# Editing a minibinder against a PadR-family protein from Formimonas warabiya

The target is the transcription regulator PadR N-terminal domain-containing protein from Formimonas warabiya: MKQSKCACEGAYLDKFIRPSILLELYDQELNGLQLLKHVNQGTMSRYGKLDPTGFYRMLKNMEETGYISSHWKITQKEKPVKVYSITNKGTACLKTWEHTLGQYIKDIGELLAHIIEKTK

The starting minibinder, 89 residues long: NPESEADKAFRRLHEKHPDEMRRGFSYFREAGKSKGVSDEAIDRALAEVARRFEEIVSSYRKKHGGGLDEDDLLEIAFSLLFDFEDLFQ

This is the structural model for those sequences.
């Protein structure tokens, strides 16, 4: 029901949510629920969907550490909303994620190959 | 007795999104407790979140005759709930 399944069933993959957030904000501003919906509709959603509390905690942490920023839009014409933007630090982090994810793919592929060979 | 539109919306958020709202308020309270904030001060901070929610929603609805759906209200509520956490830091 909750994220209580074991690691072999895909637990612990929620660490890839952060680069997904940075990617969504690379060329646009979004509010927190728009971000949550986009992330929950992505490929990582097969491993569980995030609730608003956990997601907003992640957004707050990412802002406190300088990867994203936010501001309220309270205007005469538009609905009141808090929007998020990627920072220069966030953009640099997203480019570092490109390298890191590439290495993870290689390492996971080697692990998979060893498992297949051993369990023949 | 008349109930503000914000009071109605906040109740509907609890009714429609009980788990989300419960977790959000629980997080806020636990964040305050972890910093040594009294229950009374936490309660006052939550009242301020509700007041700001009412102010924002009522102001918009007065100017535009409505137009905030449940997703808009949930977004405002969660944004405010996480804005006021800094009162404990």
């Amino acid at each position: 029901m909750k994220q209580s399944k074991c690691a072999c069933e895909g637990a612990y993959l929620d660490k890839f949510i952060r680069p997904s957030i940075l990617l969504e904000l690379y060329d646009q501003e979004l509010n927190g629920l728009q971000l949550l919906k986009h992330v929950n509709q992505g490929t990582m959603s097969r491993y569980g969907k995030l609730d608003p509390t956990g997601f907003y905690r992640m957004l707050k942490n990412m802002e406190e550490t300088g990867y994203i920023s936010s501001h309220w839009k309270i205007t005469q014409k538009e609905k009141p909303v808090k929007v998020y933007s990627i920072t220069n630090k966030g953009t640099a982090c997203l480019k570092t994620w490109e390298h890191t994810l590439g290495q993870y793919i290689k390492d996971i592929g080697e692990l998979l190959a060893h498992i297949i060979e051993k369990t023949k | 007795n008349p109930e503000s539109e914000a009071d109605k919306a906040f109740r509907r958020l609890h009714e429609k999104h009980p788990d989300e709202m419960r977790r959000g308020f629980s997080y806020f309270r636990e964040a305050g407790k972890s910093k040594g904030v009294s229950d009374e001060a936490i309660d006052r901070a939550l009242a301020e979140v509700a007041r700001r929610f009412e102010e924002i929603v009522s102001s918009y609805r007065k100017k535009h005759g409505g137009g905030l759906d449940e997703d808009d209200l949930l977004e405002i509520a969660f944004s405010l709930l996480f804005d006021f956490e800094d009162l404990f830091q």

The site runs from a helical patch on the target (Pro52, Thr53, Tyr56, Arg57 and Lys60) to its strand residues Trp72 and Lys82 and the loop between them, with Leu33 contributed by another helix. Binder helix 4 spans much of this surface, while helix 2 meets the helical patch and helix 3 meets Trp72 and the loop.

All structures and changes in binding described here are computed predictions, not measurements. Each design is compared with the template, meaning the best design so far.

## Ser79 to Thr

With Ser79 changed to Thr, the binder is predicted to underperform the template by a wide margin. Either residue at this helix 4 position rests against target Trp72 and Lys82. With Thr, however, binder Leu80 leaves Trp72, and binder Glu75 loses its contact with target Val81 and its hydrogen bond to the Lys82 backbone. The added methyl group probably crowds a tight spot.

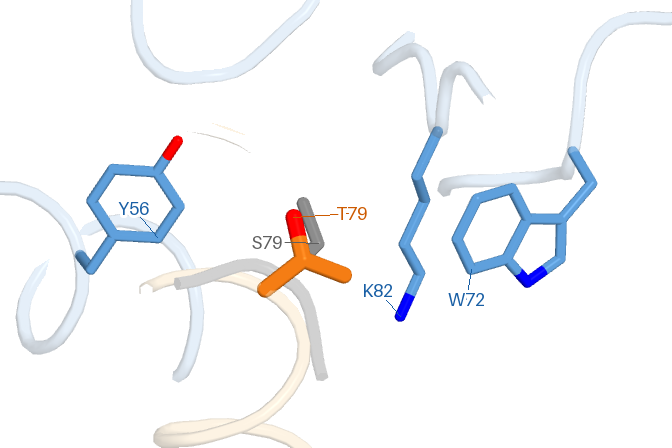
Ser79 to Thr, with the old side chain in gray, the new one in orange, and target Tyr56, Trp72 and Lys82 in blue. Each close-up shows one of several predicted models, with close polar atoms joined by dashes; the discussion ignores those that don't recur across predictions.

## Leu74 to Asp

The next edit is Leu74 to Asp, also on helix 4, and the predicted outcome is a steep decline in binding. Leucine lies against target Leu33, which aspartate only grazes. Helix 2 is affected too, as binder Gly24 and Tyr27 lose touch with target Thr53. A short, charged side chain is likely a poor partner for a hydrophobic residue like Leu33.

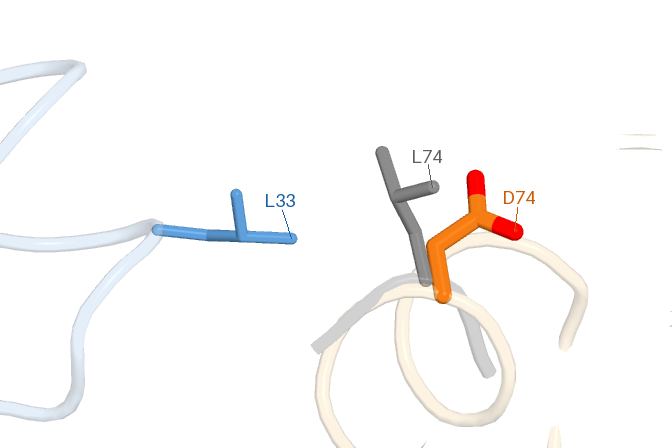
Leu74 to Asp, shown with target Leu33.

## Phe78 to Gln

The binder bearing Phe78 to Gln is predicted to fall far short of the template. The phenyl ring extends from helix 4 across target Pro52, Thr53 and Tyr56. The Gln design cannot be placed reliably on the target, so there are no new contacts to compare. Loss of hydrophobic cover is a plausible cause, but only a guess.

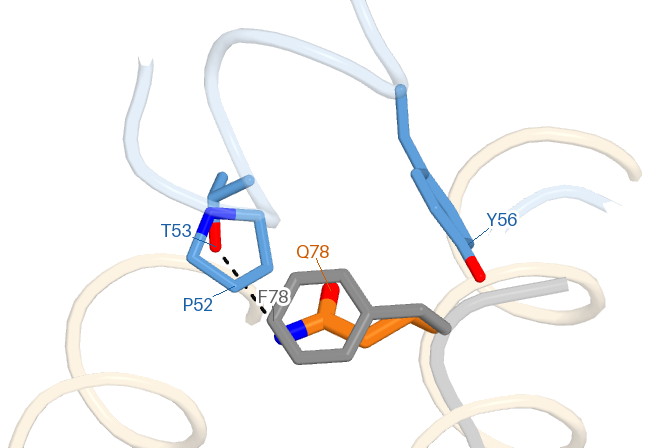
Phe78 to Gln, shown with target Pro52, Thr53 and Tyr56.

## Asp83 to Leu

With Asp83 to Leu, the binder is expected to hold the target much less firmly. This helix 4 aspartate accepts a hydrogen bond from target Trp72 and forms a salt bridge with target Lys82. Leucine can do neither and finds no lasting contact. Binder Glu75 picks up different hydrogen bonds, but these apparently cannot make up for the missing carboxylate.

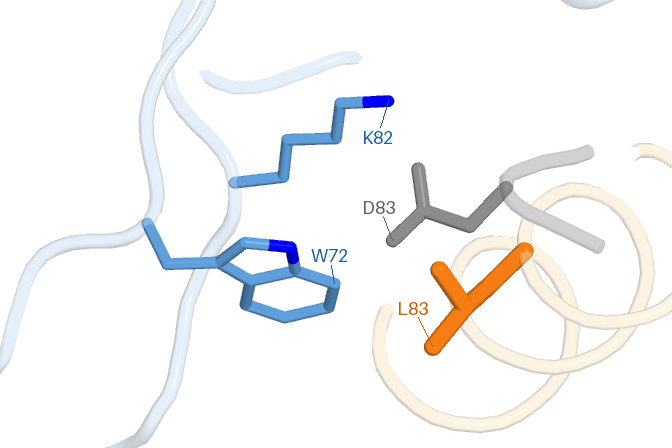
Asp83 to Leu, shown with target Trp72 and Lys82.

## Phe78 to Met

The modelled grip of the Phe78 to Met design neither tightens nor loosens appreciably. Methionine covers target Pro52, Thr53 and Tyr56 as the ring does. Around it, binder Tyr27 and Phe82 stop packing against Thr53, while binder Glu20 gains a backbone hydrogen bond to it. Set beside Gln, this suggests that the position needs nonpolar bulk more than aromaticity. The template keeps Phe.

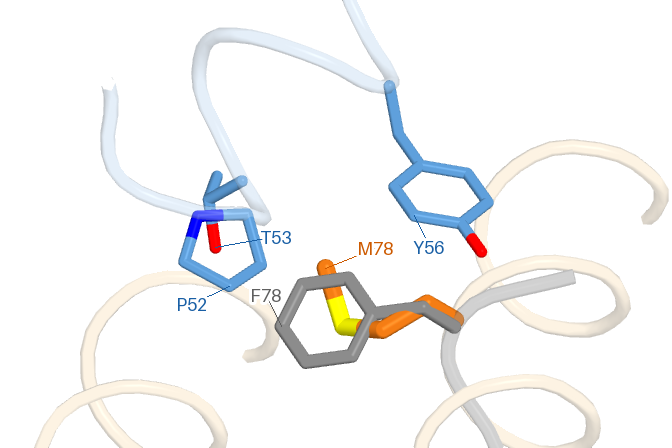
Phe78 to Met, shown with target Pro52, Thr53 and Tyr56.

## Glu20 to Trp

With Glu20 to Trp in place on helix 2, the binder is predicted to underperform the template. Glutamate leans on target Pro52, and tryptophan does the same without finding a new partner. The contacts do not explain the decline.

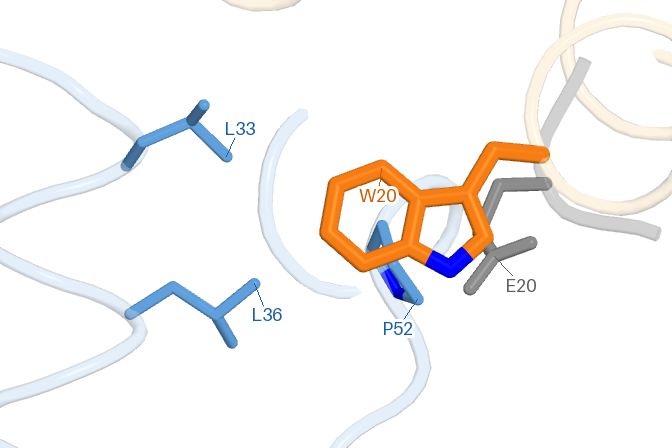
Glu20 to Trp, shown with target Leu33, Leu36 and Pro52.

## Asp83 to Thr

Here the edit is Asp83 to Thr, and the computed result is a large drop in binding. Threonine makes a hydrogen bond to target Lys82 in place of the salt bridge, and the bond to target Trp72 disappears. Binder Phe82 also loses its backbone hydrogen bond to target Lys60. Together with Leu, this implies that polarity alone is not enough, and that the charge and geometry of aspartate matter.

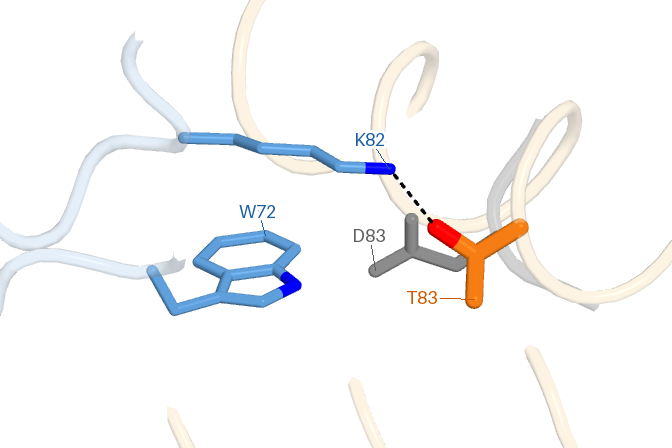
Asp83 to Thr, shown with target Trp72 and Lys82.

## Ser79 to Gly

The binder carrying Ser79 to Gly does worse than the template in the prediction. Serine fits against target Trp72 and Lys82, whereas glycine hardly reaches them or Tyr56. Among other shifts, binder Ile56 comes off Trp72. Glycine probably leaves a gap and may destabilize the helix, so this position seems sensitive to too little volume as well as too much.

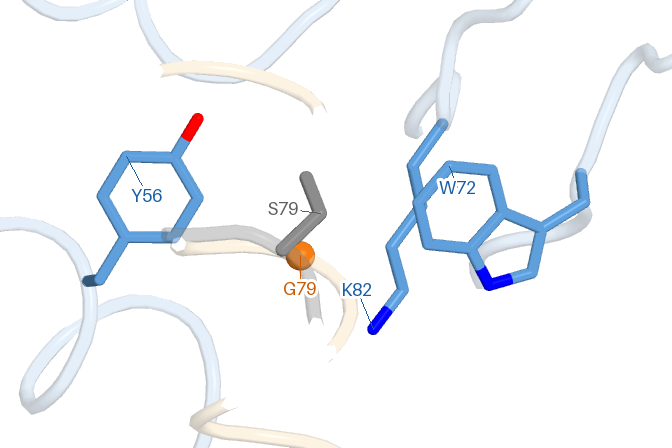
Ser79 to Gly, shown with target Tyr56, Trp72 and Lys82.

## Gly24 to His

With Gly24 to His, the binder is predicted to hold the target far more weakly. Glycine lets the helix 2 backbone hydrogen-bond to target Thr53. Histidine makes its own hydrogen bond to Thr53 and presses against that residue and target Tyr56. Meanwhile, binder Phe78 loses Thr53, binder Ile56 loses target Trp72, and binder Glu75 switches hydrogen-bond partners. The ring may act as a wedge, gaining local contacts at the expense of the overall fit.

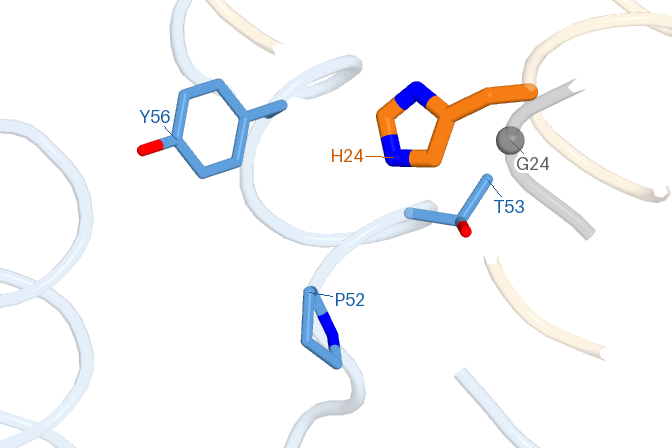
Gly24 to His, shown with target Pro52, Thr53 and Tyr56.

## Arg23 to Ser

The predicted grip of the Arg23 to Ser design tightens. On helix 2, arginine forms a salt bridge with target Asp51, while serine instead hydrogen-bonds to target Thr53. An exposed salt bridge from a long, flexible side chain is often worth little, and a short one costs less to hold still. Removing a positive charge may also suit a site rich in Lys and Arg. This design becomes the template.

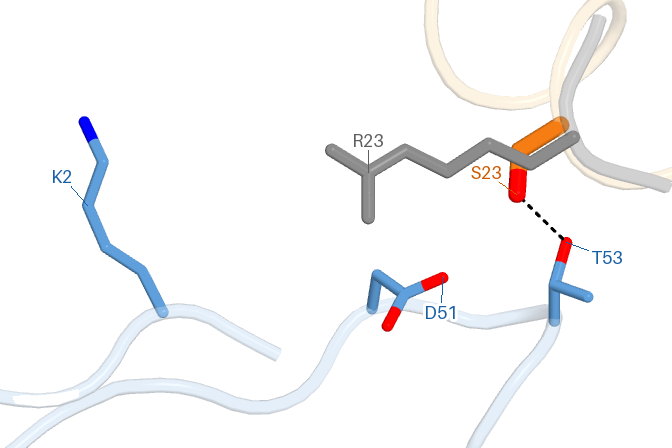
Arg23 to Ser, shown with target Lys2, Asp51 and Thr53.

## Arg11 to Glu

With Arg11 to Glu added, the binder is predicted to roughly match the new template. The position is on helix 1, and neither residue makes a persistent contact with the target. A backbone hydrogen bond from binder Gly67 to target Lys79 drops out at no evident cost. The edit is not carried forward.

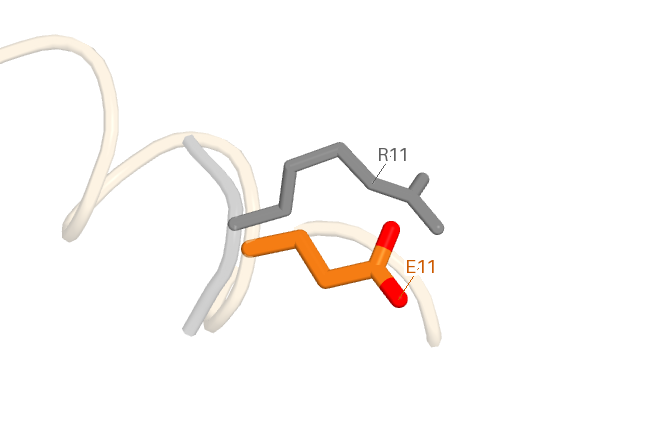
Arg11 to Glu, with no target residue near enough to draw.

## Leu80 to Phe

Back on helix 4, the edit is Leu80 to Phe, and predicted binding declines sharply. Either side chain touches target Trp72, but with Phe, helix 3 loses much of its hold. Binder Ile56 parts from Trp72, binder Tyr60 from target Pro80, and binder His64 from the backbone of target Gln76. The larger ring probably displaces that helix, and a new salt bridge between binder Lys63 and target Glu78 does not compensate.

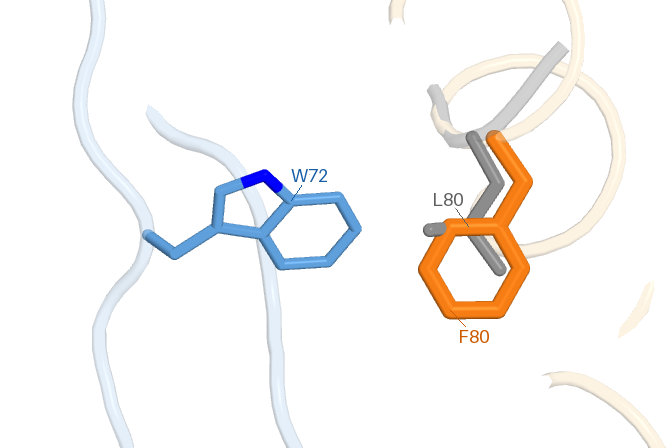
Leu80 to Phe, shown with target Trp72.

## Tyr27 to Glu

The binder bearing Tyr27 to Glu is predicted to outperform the template. This helix 2 tyrosine lies against target Thr53 and Arg57. Glutamate preserves that packing and adds a salt bridge to Arg57. Binder Glu85 also pairs with Arg57, giving up its packing against target Lys60. The gain likely comes from better charge matching around the arginine. Glu27 joins Ser23 in the template.

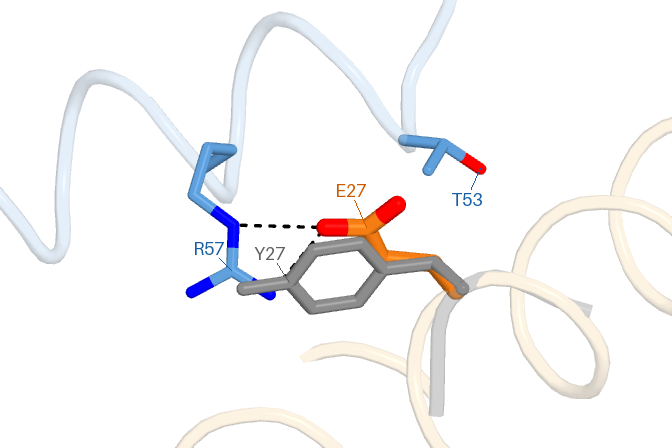
Tyr27 to Glu, shown with target Thr53 and Arg57.

## Arg11 to Glu, alongside Ser23 and Glu27

With Arg11 to Glu on the updated template, the binder is expected to hold the target about as firmly as before. Again, neither side chain engages the target, and this time nothing shifts elsewhere. Negative charge seems to help when it has a specific partner, since merely lowering the net charge does little. Arg11 stays.

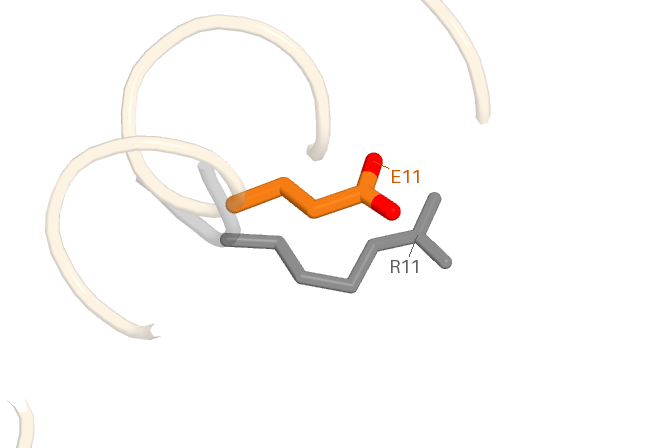
Arg11 to Glu, with no target residue close enough to appear.

## Glu75 to Asp

The computed grip of the Glu75 to Asp design is essentially unchanged. From helix 4, glutamate touches target Asn31, Leu33 and Val81 and hydrogen-bonds to the Lys82 backbone. The shorter aspartate keeps Asn31 and Leu33 and bonds to target Tyr56 instead. Binder Asp71 takes over from Leu74 against Leu33, and binder Ile76 loses target Trp72. These trades appear to cancel, and the template keeps Glu.

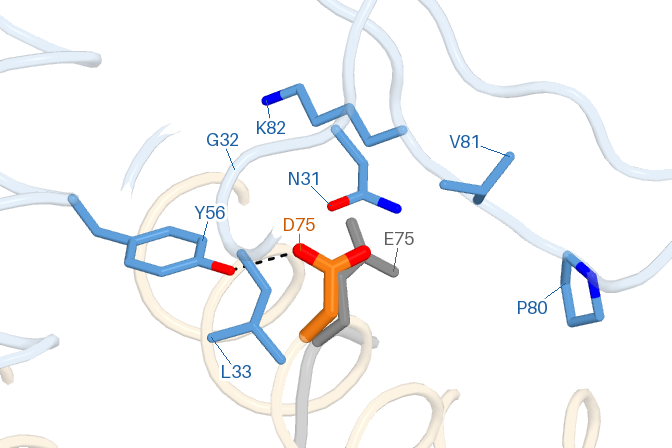
Glu75 to Asp, shown with target residues including Asn31, Leu33, Tyr56, Val81 and Lys82.

## Phe82 to Tyr

With Phe82 to Tyr in place, the binder is predicted to fall well below the template, a large loss. Both rings reach from helix 4 to target Tyr56, Arg57 and Lys60, and the backbone hydrogen bond to Lys60 survives. Tyrosine adds a bond to the backbone of target Thr53, while binder Glu75 loses its bond to target Lys82. Stripping water from the hydroxyl may cost more than its new bond repays, though the contacts alone do not explain so large a drop.

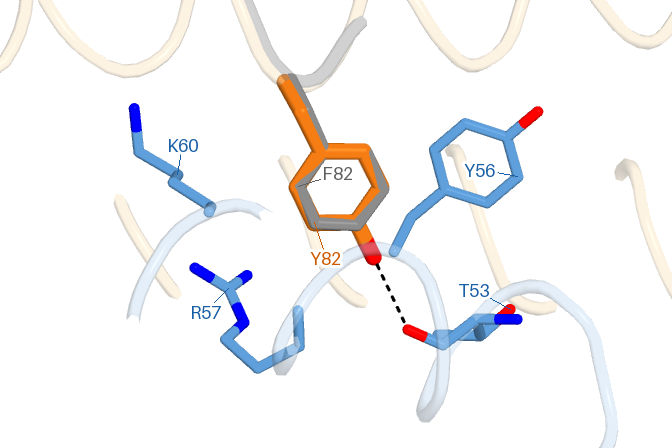
Phe82 to Tyr, shown with target Thr53, Tyr56, Arg57 and Lys60.

## The final design: Arg23 to Ser with Tyr27 to Glu

The best design carries these two helix 2 edits and is predicted to bind far better than the start, with a confidently modelled interface.

Its sequence: NPESEADKAFRRLHEKHPDEMRSGFSEFREAGKSKGVSDEAIDRALAEVARRFEEIVSSYRKKHGGGLDEDDLLEIAFSLLFDFEDLFQ

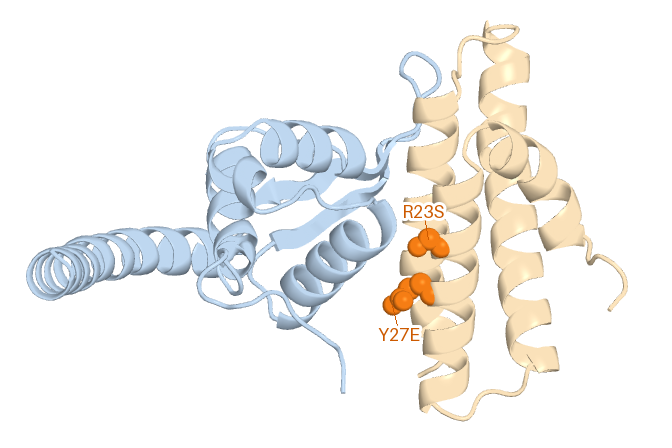
The final complex, with the target in pale blue, the binder in pale orange, and the side chains of binder Ser23 and Glu27 as orange spheres.

## What this target wants from a binder

The predictions favor a closely fitted helix 4 as the core of the interface. That means hydrophobic side chains at binder positions 74 (Leu, against target Leu33), 78 (Phe or Met, over target Pro52, Thr53 and Tyr56) and 82 (Phe, beside target Tyr56 and Arg57). Around target Trp72 and Lys82, they favor a small Ser79, an aliphatic Leu80 and the carboxylate of Asp83. Binder position 75 accepts either acidic residue. On helix 3, Ile56, Tyr60 and His64 support the contact with the target loop, although no edit tests them directly.

Helix 2 is where the predicted gains lie. The favored arrangement has binder Ser23 and Gly24 hydrogen-bonding to target Thr53, and binder Glu27 paired with target Arg57.

The predictions argue against extra bulk at binder positions 20, 24, 79, 80 and 82, against glycine at 79, against polar replacements at 74 and 78, and against removing the charge at 83. Adding negative charge away from the interface, as at position 11, brings no predicted benefit.